How can a nanobody cover exposed hydrophobic side chains while also satisfying the charges around them? That is the problem posed by this site on a PIN domain-containing protein from Bacteroidota, a largely helical surface where aromatic and aliphatic residues lie among aspartates, glutamates and lysines.

Target sequence: MQKVILDTNVIVSALISKGPPWEILFDIVLEHKVKICISDLVLEEYVEVLSRDKFAKFKDFKANSDFIIAIIADLAIVKQPDVEINILQDKNDNKFLELAETVDADFIITGNTKHFYIDSFRETKIVTPSEYLENYRP

Starting nanobody: QWQLVESGGGLVQAGGSLRLSCTASGFTVSSNPMGWYRQTAGNEREWVAFILRDGHTIYADSVKGRFTISRDNAKNTVYLQMNSLKPEDTAVYYCAAARRYDPTPSWGQGTPVTVSS

Here is the predicted structure of the unmutated complex.
């Protein structure tokens, strides 16, 4: 079974509009077709970002984000990295590479190439939601 | 054309029980993640419980151990069994479907629940 890591922007996009991020979250992750992986630091970022005031304009966003955080925490493989990785310009995004190394992730799924300049890290592929759905469906 | 119809709400004393029902038409409950939300006046809806397509269930911390979500696919109906009710459970309860074509949950009309102390 694939081990996948979701960049926070994938979760945000899934909760705002229908599209590839929504399909990955609701048709693949919530359907147990893959193993989503988190660390405490990744989960903390999910909680922090989804709590921002700018999302309050979307109807029921808080209720939906609270549900999604709860189901991810219930379903996920949880591991705490003991490695430090400093490849990415944004230091906060290196936590996703640290997690990927720790769990031997198959994919990091991200919608923003600004966060990731590379298409792989060791054995982990770094892909957009559209690329994942086109080429790597479980 | 789809529709969700909630029923089973009412007045109940604290410690009591109610079972809410949500009957769907125009789509199949087993083909969608289905759930319950609730809302008090002047506040945003909060999620209560969800049942996923494969039957996996998840609950908000405030209701774990007291509420049980289930479905009957033959009746195209989702249930919320609410036990050990508390005054803070007083709300309008809404059935919701996470349909493939709409990023927001589709809402029923709601069924009011009042828990008296």
């Amino acid at each position: 079974m694939q081990k996948v890591i979701l960049d926070t922007n994938v979760i945000v996009s899934a909760l705002i509009s229908k599209g590839p991020p929504w399909e990955i979250l609701f048709d693949i992750v919530l359907e147990h077709k893959v193993k989503i992986c988190i660390s405490d630091l990744v989960l903390e970022e999910y909680v922090e970002v989804l709590s921002r005031d700018k999302f309050a304009k979307f109807k029921d966003f808080k209720a939906n984000s609270d549900f999604i955080i709860a189901i991810i925490a219930d379903l996920a493989i949880v591991k705490q990295p003991d490695v430090e990785i400093n490849i990415l310009q944004d230091k906060n995004d290196n936590k996703f590479l640290e997690l990927a190394e720790t769990v031997d992730a198959d994919f990091i799924i991200t919608g923003n190439t600004k966060h990731f300049y590379i298409d792989s890290f060791r054995e982990t592929k770094i892909v957009t939601p559209s690329e994942y759905l086109e080429n790597y469906r479980p | 054309q789809w529709q969700l119809v909630e029923s089973g709400g009412g007045l109940v004393q604290a410690g009591g029980s109610l079972r809410l029902s949500c009957t769907a038409s125009g789509f199949t409950v087993s083909s969608n993640p289905m759930g319950w939300y609730r809302q008090t006046a002047g506040n945003e809806r909060e999620w209560v419980a969800f049942i996923l397509r494969d039957g996996h269930t998840i609950y908000a911390d405030s209701v774990k151990g007291r509420f049980t979500i289930s479905r009957d696919n033959a009746k195209n109906t989702v249930y919320l069994q609410m036990n050990s009710l508390k005054p803070e459970d007083t709300a309008v309860y809404y059935c919701a479907a996470a349909r493939r074509y709409d990023p927001t949950p589709s809402w029923g009309q709601g069924t009011p629940v009042t828990v008296s102390s």

Nothing here comes from a binding experiment; every structure and outcome is a computed prediction. Each mutant is built on and compared with the template, meaning the best design so far. Swaps are always in the binder, and residues are numbered sequentially along each chain, not by an antibody scheme.

## Positions 58 and 102

What happens with phenylalanine in place of Ile58 in CDR2 and asparagine in place of Asp102 in CDR3?

Prediction: The mutant greatly underperforms the template in silico. Ile58 lies against target Phe67, Ala70, Ile71 and Asp74, while Asp102 only grazes target Lys18. The mutant cannot be placed reliably on the target. A phenyl ring may be too bulky against that helix, though the two swaps cannot be judged separately.

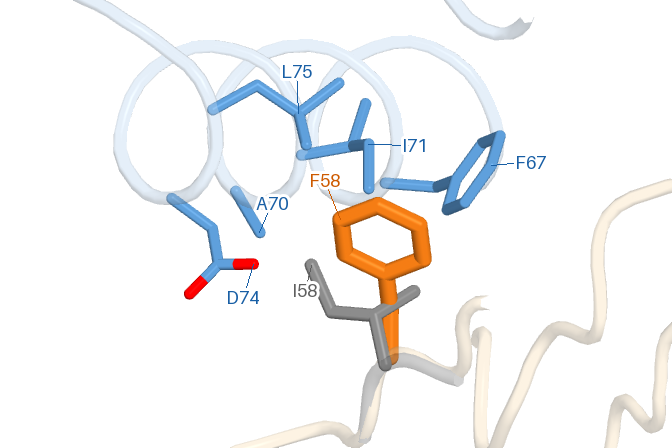
Phenylalanine (orange) in place of Ile58 (gray), overlaid on the template's pose, with target Phe67, Ala70, Ile71 and Asp74 (blue). The close-ups each come from a single predicted structure, whose polar contacts are dashed; the text counts only contacts that most of the models share.

## Position 103

How does the binder fare with glutamine in place of Pro103 in CDR3?

Prediction: This swap is expected to reduce affinity sharply. Pro103 rests on target Ile16 and Ser17, and with glutamine no dependable binding mode emerges. A polar amide may be a poor substitute for the nonpolar ring on this patch.

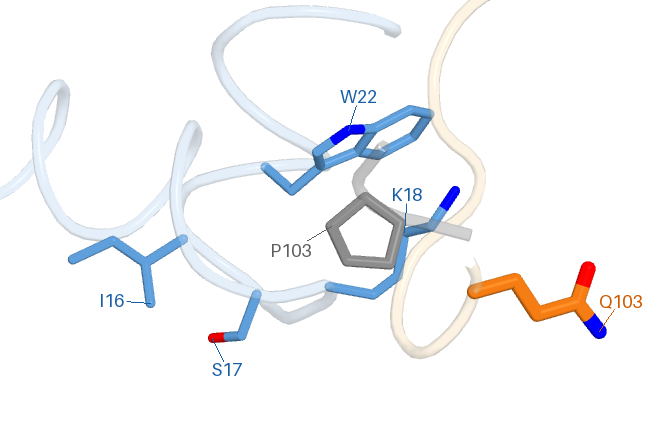
Glutamine in place of Pro103, overlaid on the template's pose beside target Ile16, Ser17, Lys18 and Trp22.

## Position 52

What does aspartate in place of Leu52 do in CDR2?

Prediction: It underperforms by a wide margin in silico. Leu52 makes a hydrophobic contact with target Ile71, whereas the mutant's position is uncertain. The likely cost is losing that contact and pressing a carboxylate, which prefers water, against a hydrocarbon side chain.

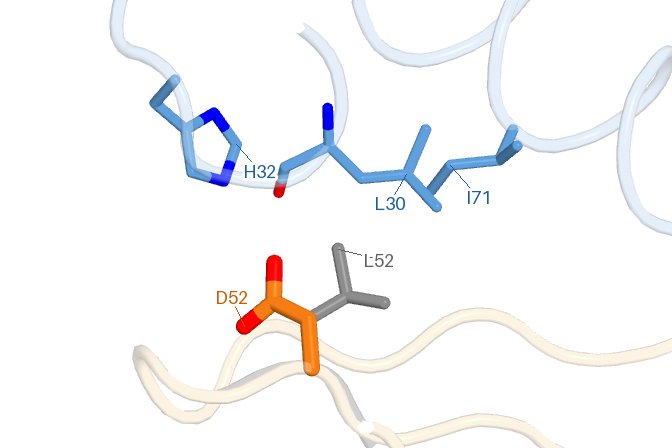
Aspartate in place of Leu52, overlaid on the template's pose near target Leu30, His32 and Ile71.

## Position 56

What about arginine in place of His56, also in CDR2?

Prediction: Reduced affinity is expected, so the starting design remains the template. His56 forms a hydrogen bond to target Asp74. Arginine could in principle pair with that acid, but the modelled complex is too uncertain to show it. The shorter imidazole may fit the spacing better.

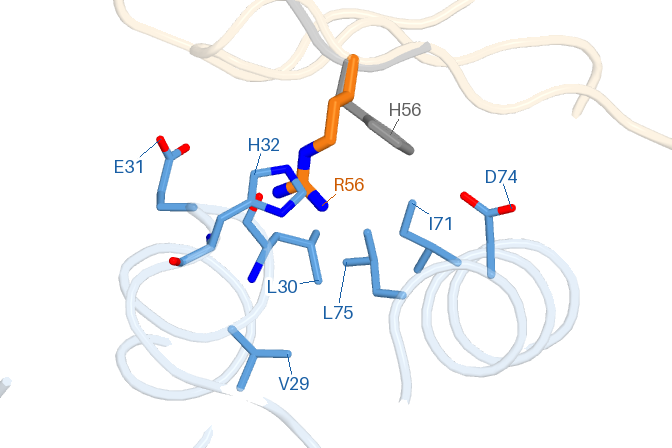
Arginine in place of His56, overlaid on the template's pose near target His32, Asp74 and Leu75.

## Positions 32 and 101

What follows from threonine in place of Asn32 in CDR1 and aspartate in place of Tyr101 in CDR3?

Prediction: The mutant outperforms the template in silico, and both swaps are carried forward. Asn32 has no consistent partner, while Thr32 brushes target Phe26. Asp101, like the tyrosine, grazes target Lys18, and it just reaches target Trp22. Binder Pro103 also gains packing on target Leu15. An acid near the lysine may help, or CDR3 may settle more snugly, but neither swap can be credited alone.

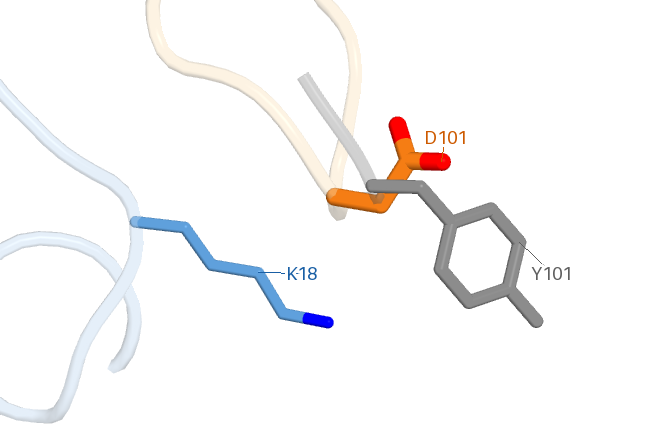
Aspartate in place of Tyr101, with target Lys18.

## Positions 100 and 103

How does CDR3 respond to histidine in place of Arg100 and aspartate in place of Pro103?

Prediction: The pair underperforms in silico. Arg100 forms a salt bridge with target Asp27, lies on Phe26 and makes a backbone hydrogen bond to Trp22. Pro103 covers target Leu15, Ser17 and Trp22. In the mutant the binder shifts, leaving His100 skimming target Asn64 and Asp103 without a stable partner. Either loss could explain the result.

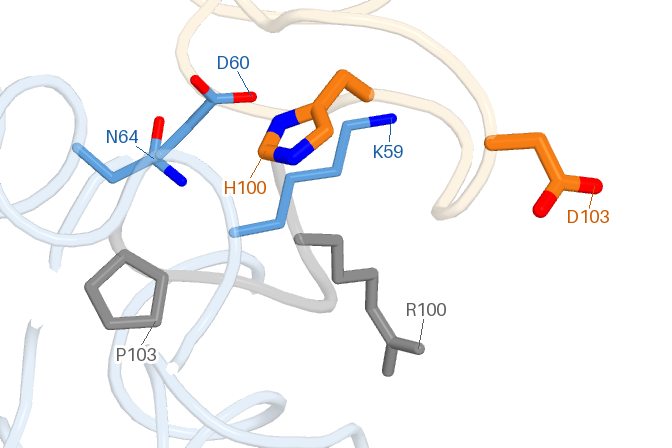
Histidine in place of Arg100 and aspartate in place of Pro103, with the template overlaid on the new pose near target Lys59, Asp60 and Asn64.

## Position 98

What comes of phenylalanine in place of Ala98 in CDR3?

Prediction: The swap is expected to enhance affinity greatly, and this mutant becomes the template. Alanine scarcely reaches target Phe26, whereas the new ring packs against target Phe67. Other contacts appear too: binder Pro33 with target Phe67, binder Phe50 with target Ala70, and binder Thr104 with target Asp60. The ring plausibly fills a hydrophobic gap and helps seat the surrounding interface.

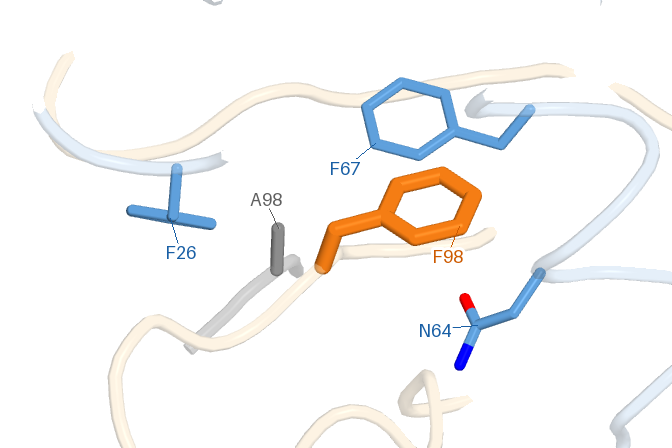
Phenylalanine in place of Ala98, with target Phe26, Asn64 and Phe67.

## Positions 53 and 104

What is the effect of lysine in place of Arg53 in CDR2 and serine in place of Thr104 in CDR3?

Prediction: The mutant roughly matches the template in silico and is not adopted. Lysine preserves the packing and salt bridge with target Glu31. Threonine's packing on target Lys59 and Asp60 gives way to a hydrogen bond from serine to the Lys59 backbone. Binder Arg99 loses its backbone hydrogen bond to target Trp22, while Asp101 gains one to target Lys18, so the exchanges may balance.

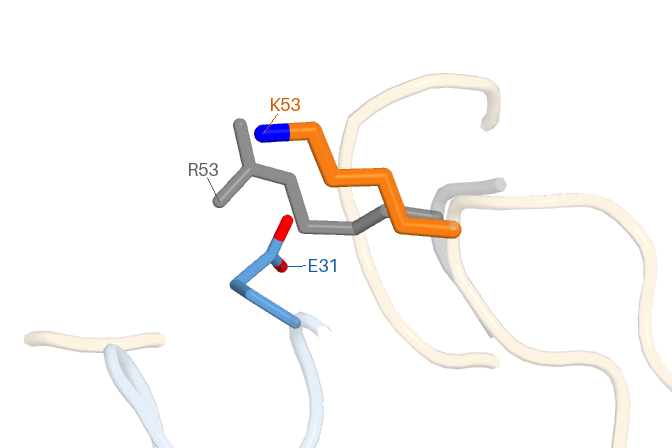
Lysine in place of Arg53, with target Glu31.

## Position 100

How does methionine in place of Arg100 in CDR3 compare?

Prediction: It is expected to reduce affinity. Methionine keeps the backbone hydrogen bond to target Trp22 and the packing on Phe26 and Asp27, and even reaches Glu23. What disappears is the salt bridge to target Asp27, which suggests that the positive charge matters beyond the packing.

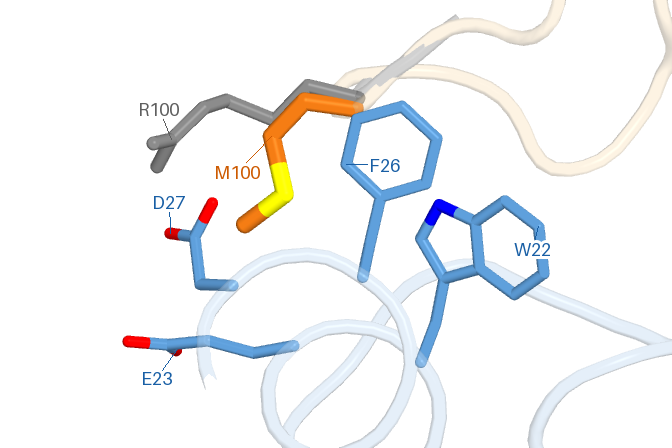
Methionine in place of Arg100, with target Trp22, Glu23, Phe26 and Asp27.

## Position 32

What happens in CDR1 with phenylalanine in place of Thr32?

Prediction: Expected affinity is essentially unchanged, and threonine stays. Both side chains only brush target Phe26. Putting one aromatic ring near another apparently adds little unless they pack closely.

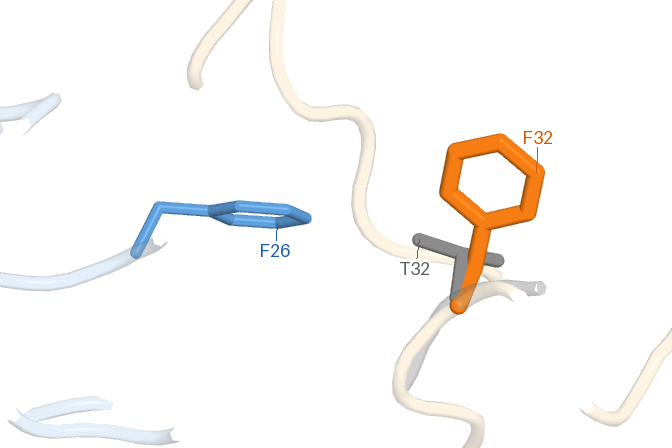
Phenylalanine in place of Thr32, with target Phe26.

## Position 101

What about serine in place of Asp101 in CDR3?

Prediction: The two are about level in silico, so aspartate is retained. Each makes only glancing contact with target Lys18. The negative charge therefore seems dispensable, which weakens the idea of an important attraction to that lysine.

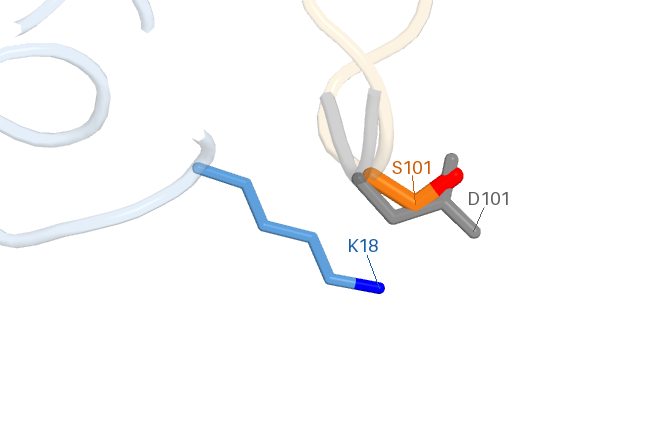
Serine in place of Asp101, with target Lys18.

## Positions 99 and 101

What do tyrosine in place of Arg99 and asparagine in place of Asp101 do to CDR3?

Prediction: Together they underperform heavily in silico. Tyr99 has no lasting contact, giving up arginine's backbone hydrogen bond to target Trp22, while Asn101 now leans on that tryptophan. Binder Pro33 also loses target Phe26 and Phe67, although binder Trp47 picks up Phe67. Since serine is tolerated at 101, the swap at 99 is the likelier cause, but it is not tested alone.

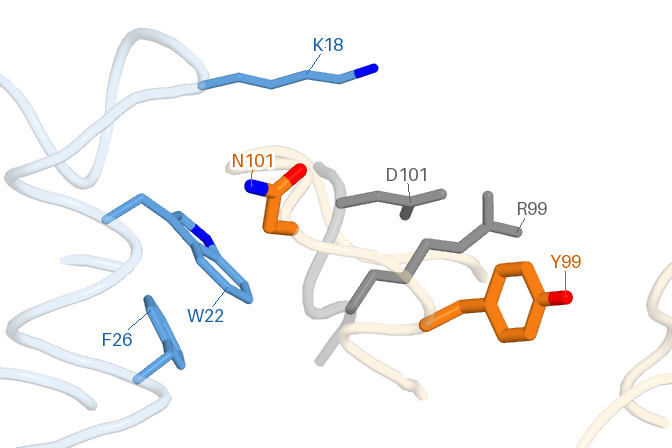
Tyrosine in place of Arg99 and asparagine in place of Asp101, with target Lys18, Trp22 and Phe26.

## Positions 99 and 105

How does the binder fare with phenylalanine in place of Arg99 and arginine in place of Pro105, both in CDR3?

Prediction: A large reduction in affinity is expected. Phe99 merely grazes target Trp22, without the backbone hydrogen bond, and Arg105 loses proline's packing on target Asp60 and Asn64. Binder Pro33 again parts from target Phe67. A ring at 99 may disturb the loop, though removing the proline could be just as costly.

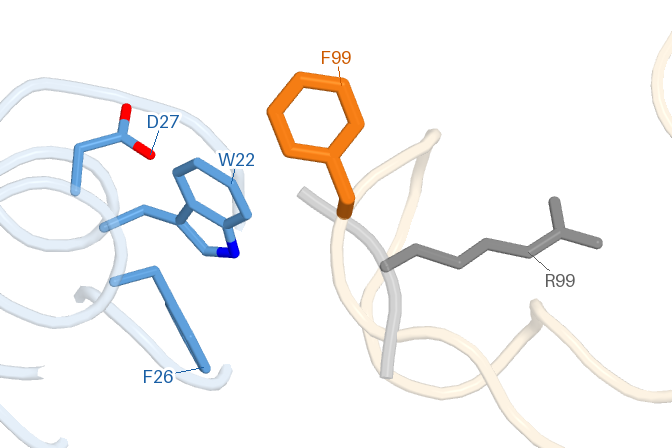
Phenylalanine in place of Arg99, with target Trp22, Phe26 and Asp27.

## Position 58

What follows from tryptophan in place of Ile58 in CDR2?

Prediction: In silico, the mutant underperforms severely. Ile58 sits against target Ile71 and Asp74, and the tryptophan version yields no trustworthy placement. Taken with the earlier phenylalanine mutant, this suggests too little room for an aromatic ring.

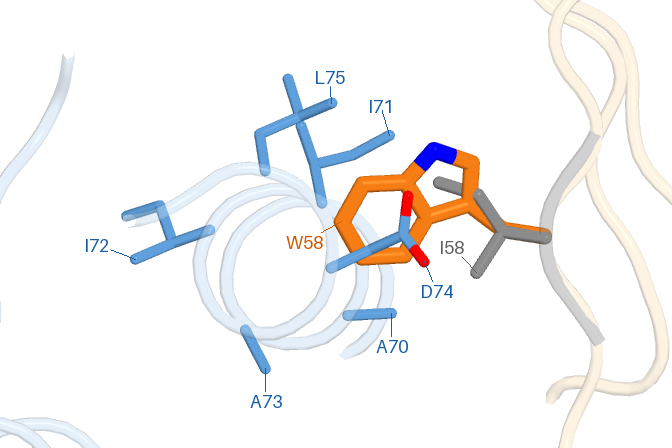
Tryptophan in place of Ile58, overlaid on the template's pose along target Ala70 to Leu75.

## Position 50

What does tyrosine in place of Phe50 do in CDR2?

Prediction: It performs on a par with the template in silico, and phenylalanine stays. Both rings contact target Phe67 and Ala70, and tyrosine adds a hydrogen bond to the Phe67 backbone. That bond may only repay the cost of taking the hydroxyl out of water.

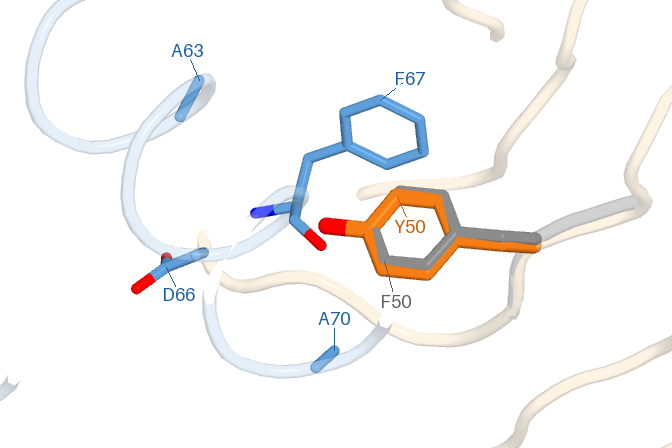
Tyrosine in place of Phe50, with target Ala63, Asp66, Phe67 and Ala70.

## Positions 33 and 98

What comes of valine in place of Pro33 in CDR1 and glutamine in place of Phe98 in CDR3?

Prediction: These swaps are expected to reduce affinity greatly. Valine keeps proline's contact with target Phe67 but loses Phe26, while Gln98 meets target Phe26 instead of Phe67. Binder Phe50 also loses target Ala70. Given the ring's effect when introduced alone, its removal probably matters, although valine may contribute.

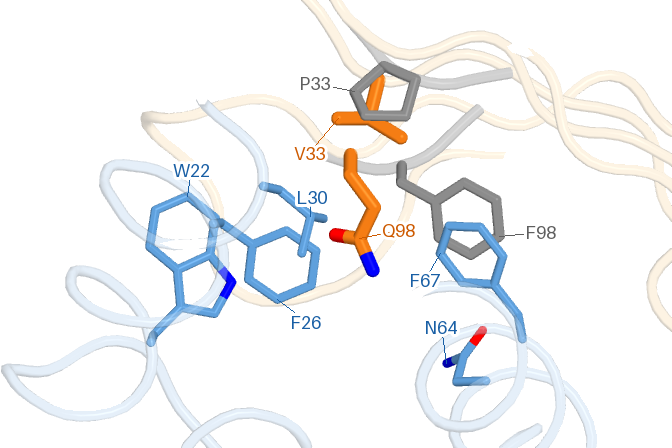
Valine in place of Pro33 and glutamine in place of Phe98, with target Trp22, Phe26 and Phe67.

## Position 103 again

How does methionine in place of Pro103 in CDR3 compare?

Prediction: Little change in affinity is expected, and proline is kept. Methionine retains the packing on target Leu15 and Ser17 and the backbone hydrogen bond to Asn64, while trading Trp22 for Lys18. Set beside the glutamine and aspartate mutants, made on earlier templates, this suggests that nonpolar character matters more than proline's ring. Binder Arg99 loses its backbone hydrogen bond to target Trp22 without evident cost, so that bond alone seems unlikely to explain the results at 99.

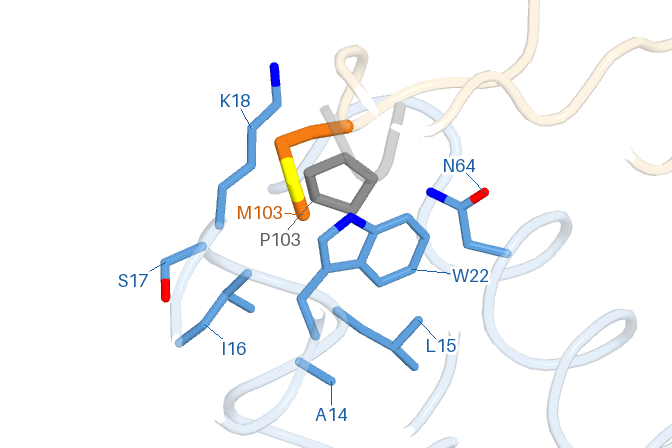
Methionine in place of Pro103, with target Leu15, Ser17, Lys18, Trp22 and Asn64.

## What the target wants

The best design overall carries threonine in place of Asn32, phenylalanine in place of Ala98 and aspartate in place of Tyr101. It far outperforms the starting nanobody in silico, and its interface is predicted with confidence.

Final sequence: QWQLVESGGGLVQAGGSLRLSCTASGFTVSSTPMGWYRQTAGNEREWVAFILRDGHTIYADSVKGRFTISRDNAKNTVYLQMNSLKPEDTAVYYCAAFRRDDPTPSWGQGTPVTVSS

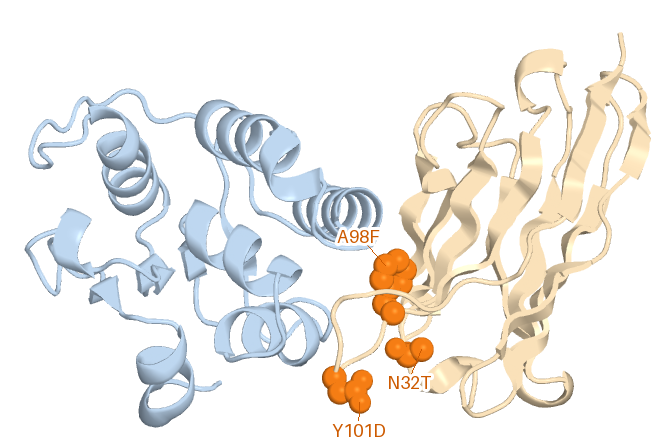
The final complex, with the target pale blue, the binder pale orange and the side chains that differ from the start as orange spheres.

The predictions favor a hydrophobic cluster around target Phe67, built from binder Phe98, Pro33 and either phenylalanine or tyrosine at 50. Beside it, they favor aliphatic Leu52 and Ile58 against target Ile71. At the polar edges, the preferred partners are Arg100 for target Asp27, arginine or lysine at 53 for target Glu31, and His56 for target Asp74. A nonpolar residue at 103 suits the patch at target Leu15, while binder positions 32 and 101 touch lightly and tolerate some variety.

The predictions disfavor aromatic bulk at 58, an acid at 52, arginine at 56, polar side chains at 103 and loss of the charge at 100. They also argue for keeping Arg99 and Pro105, although that evidence comes only from paired swaps.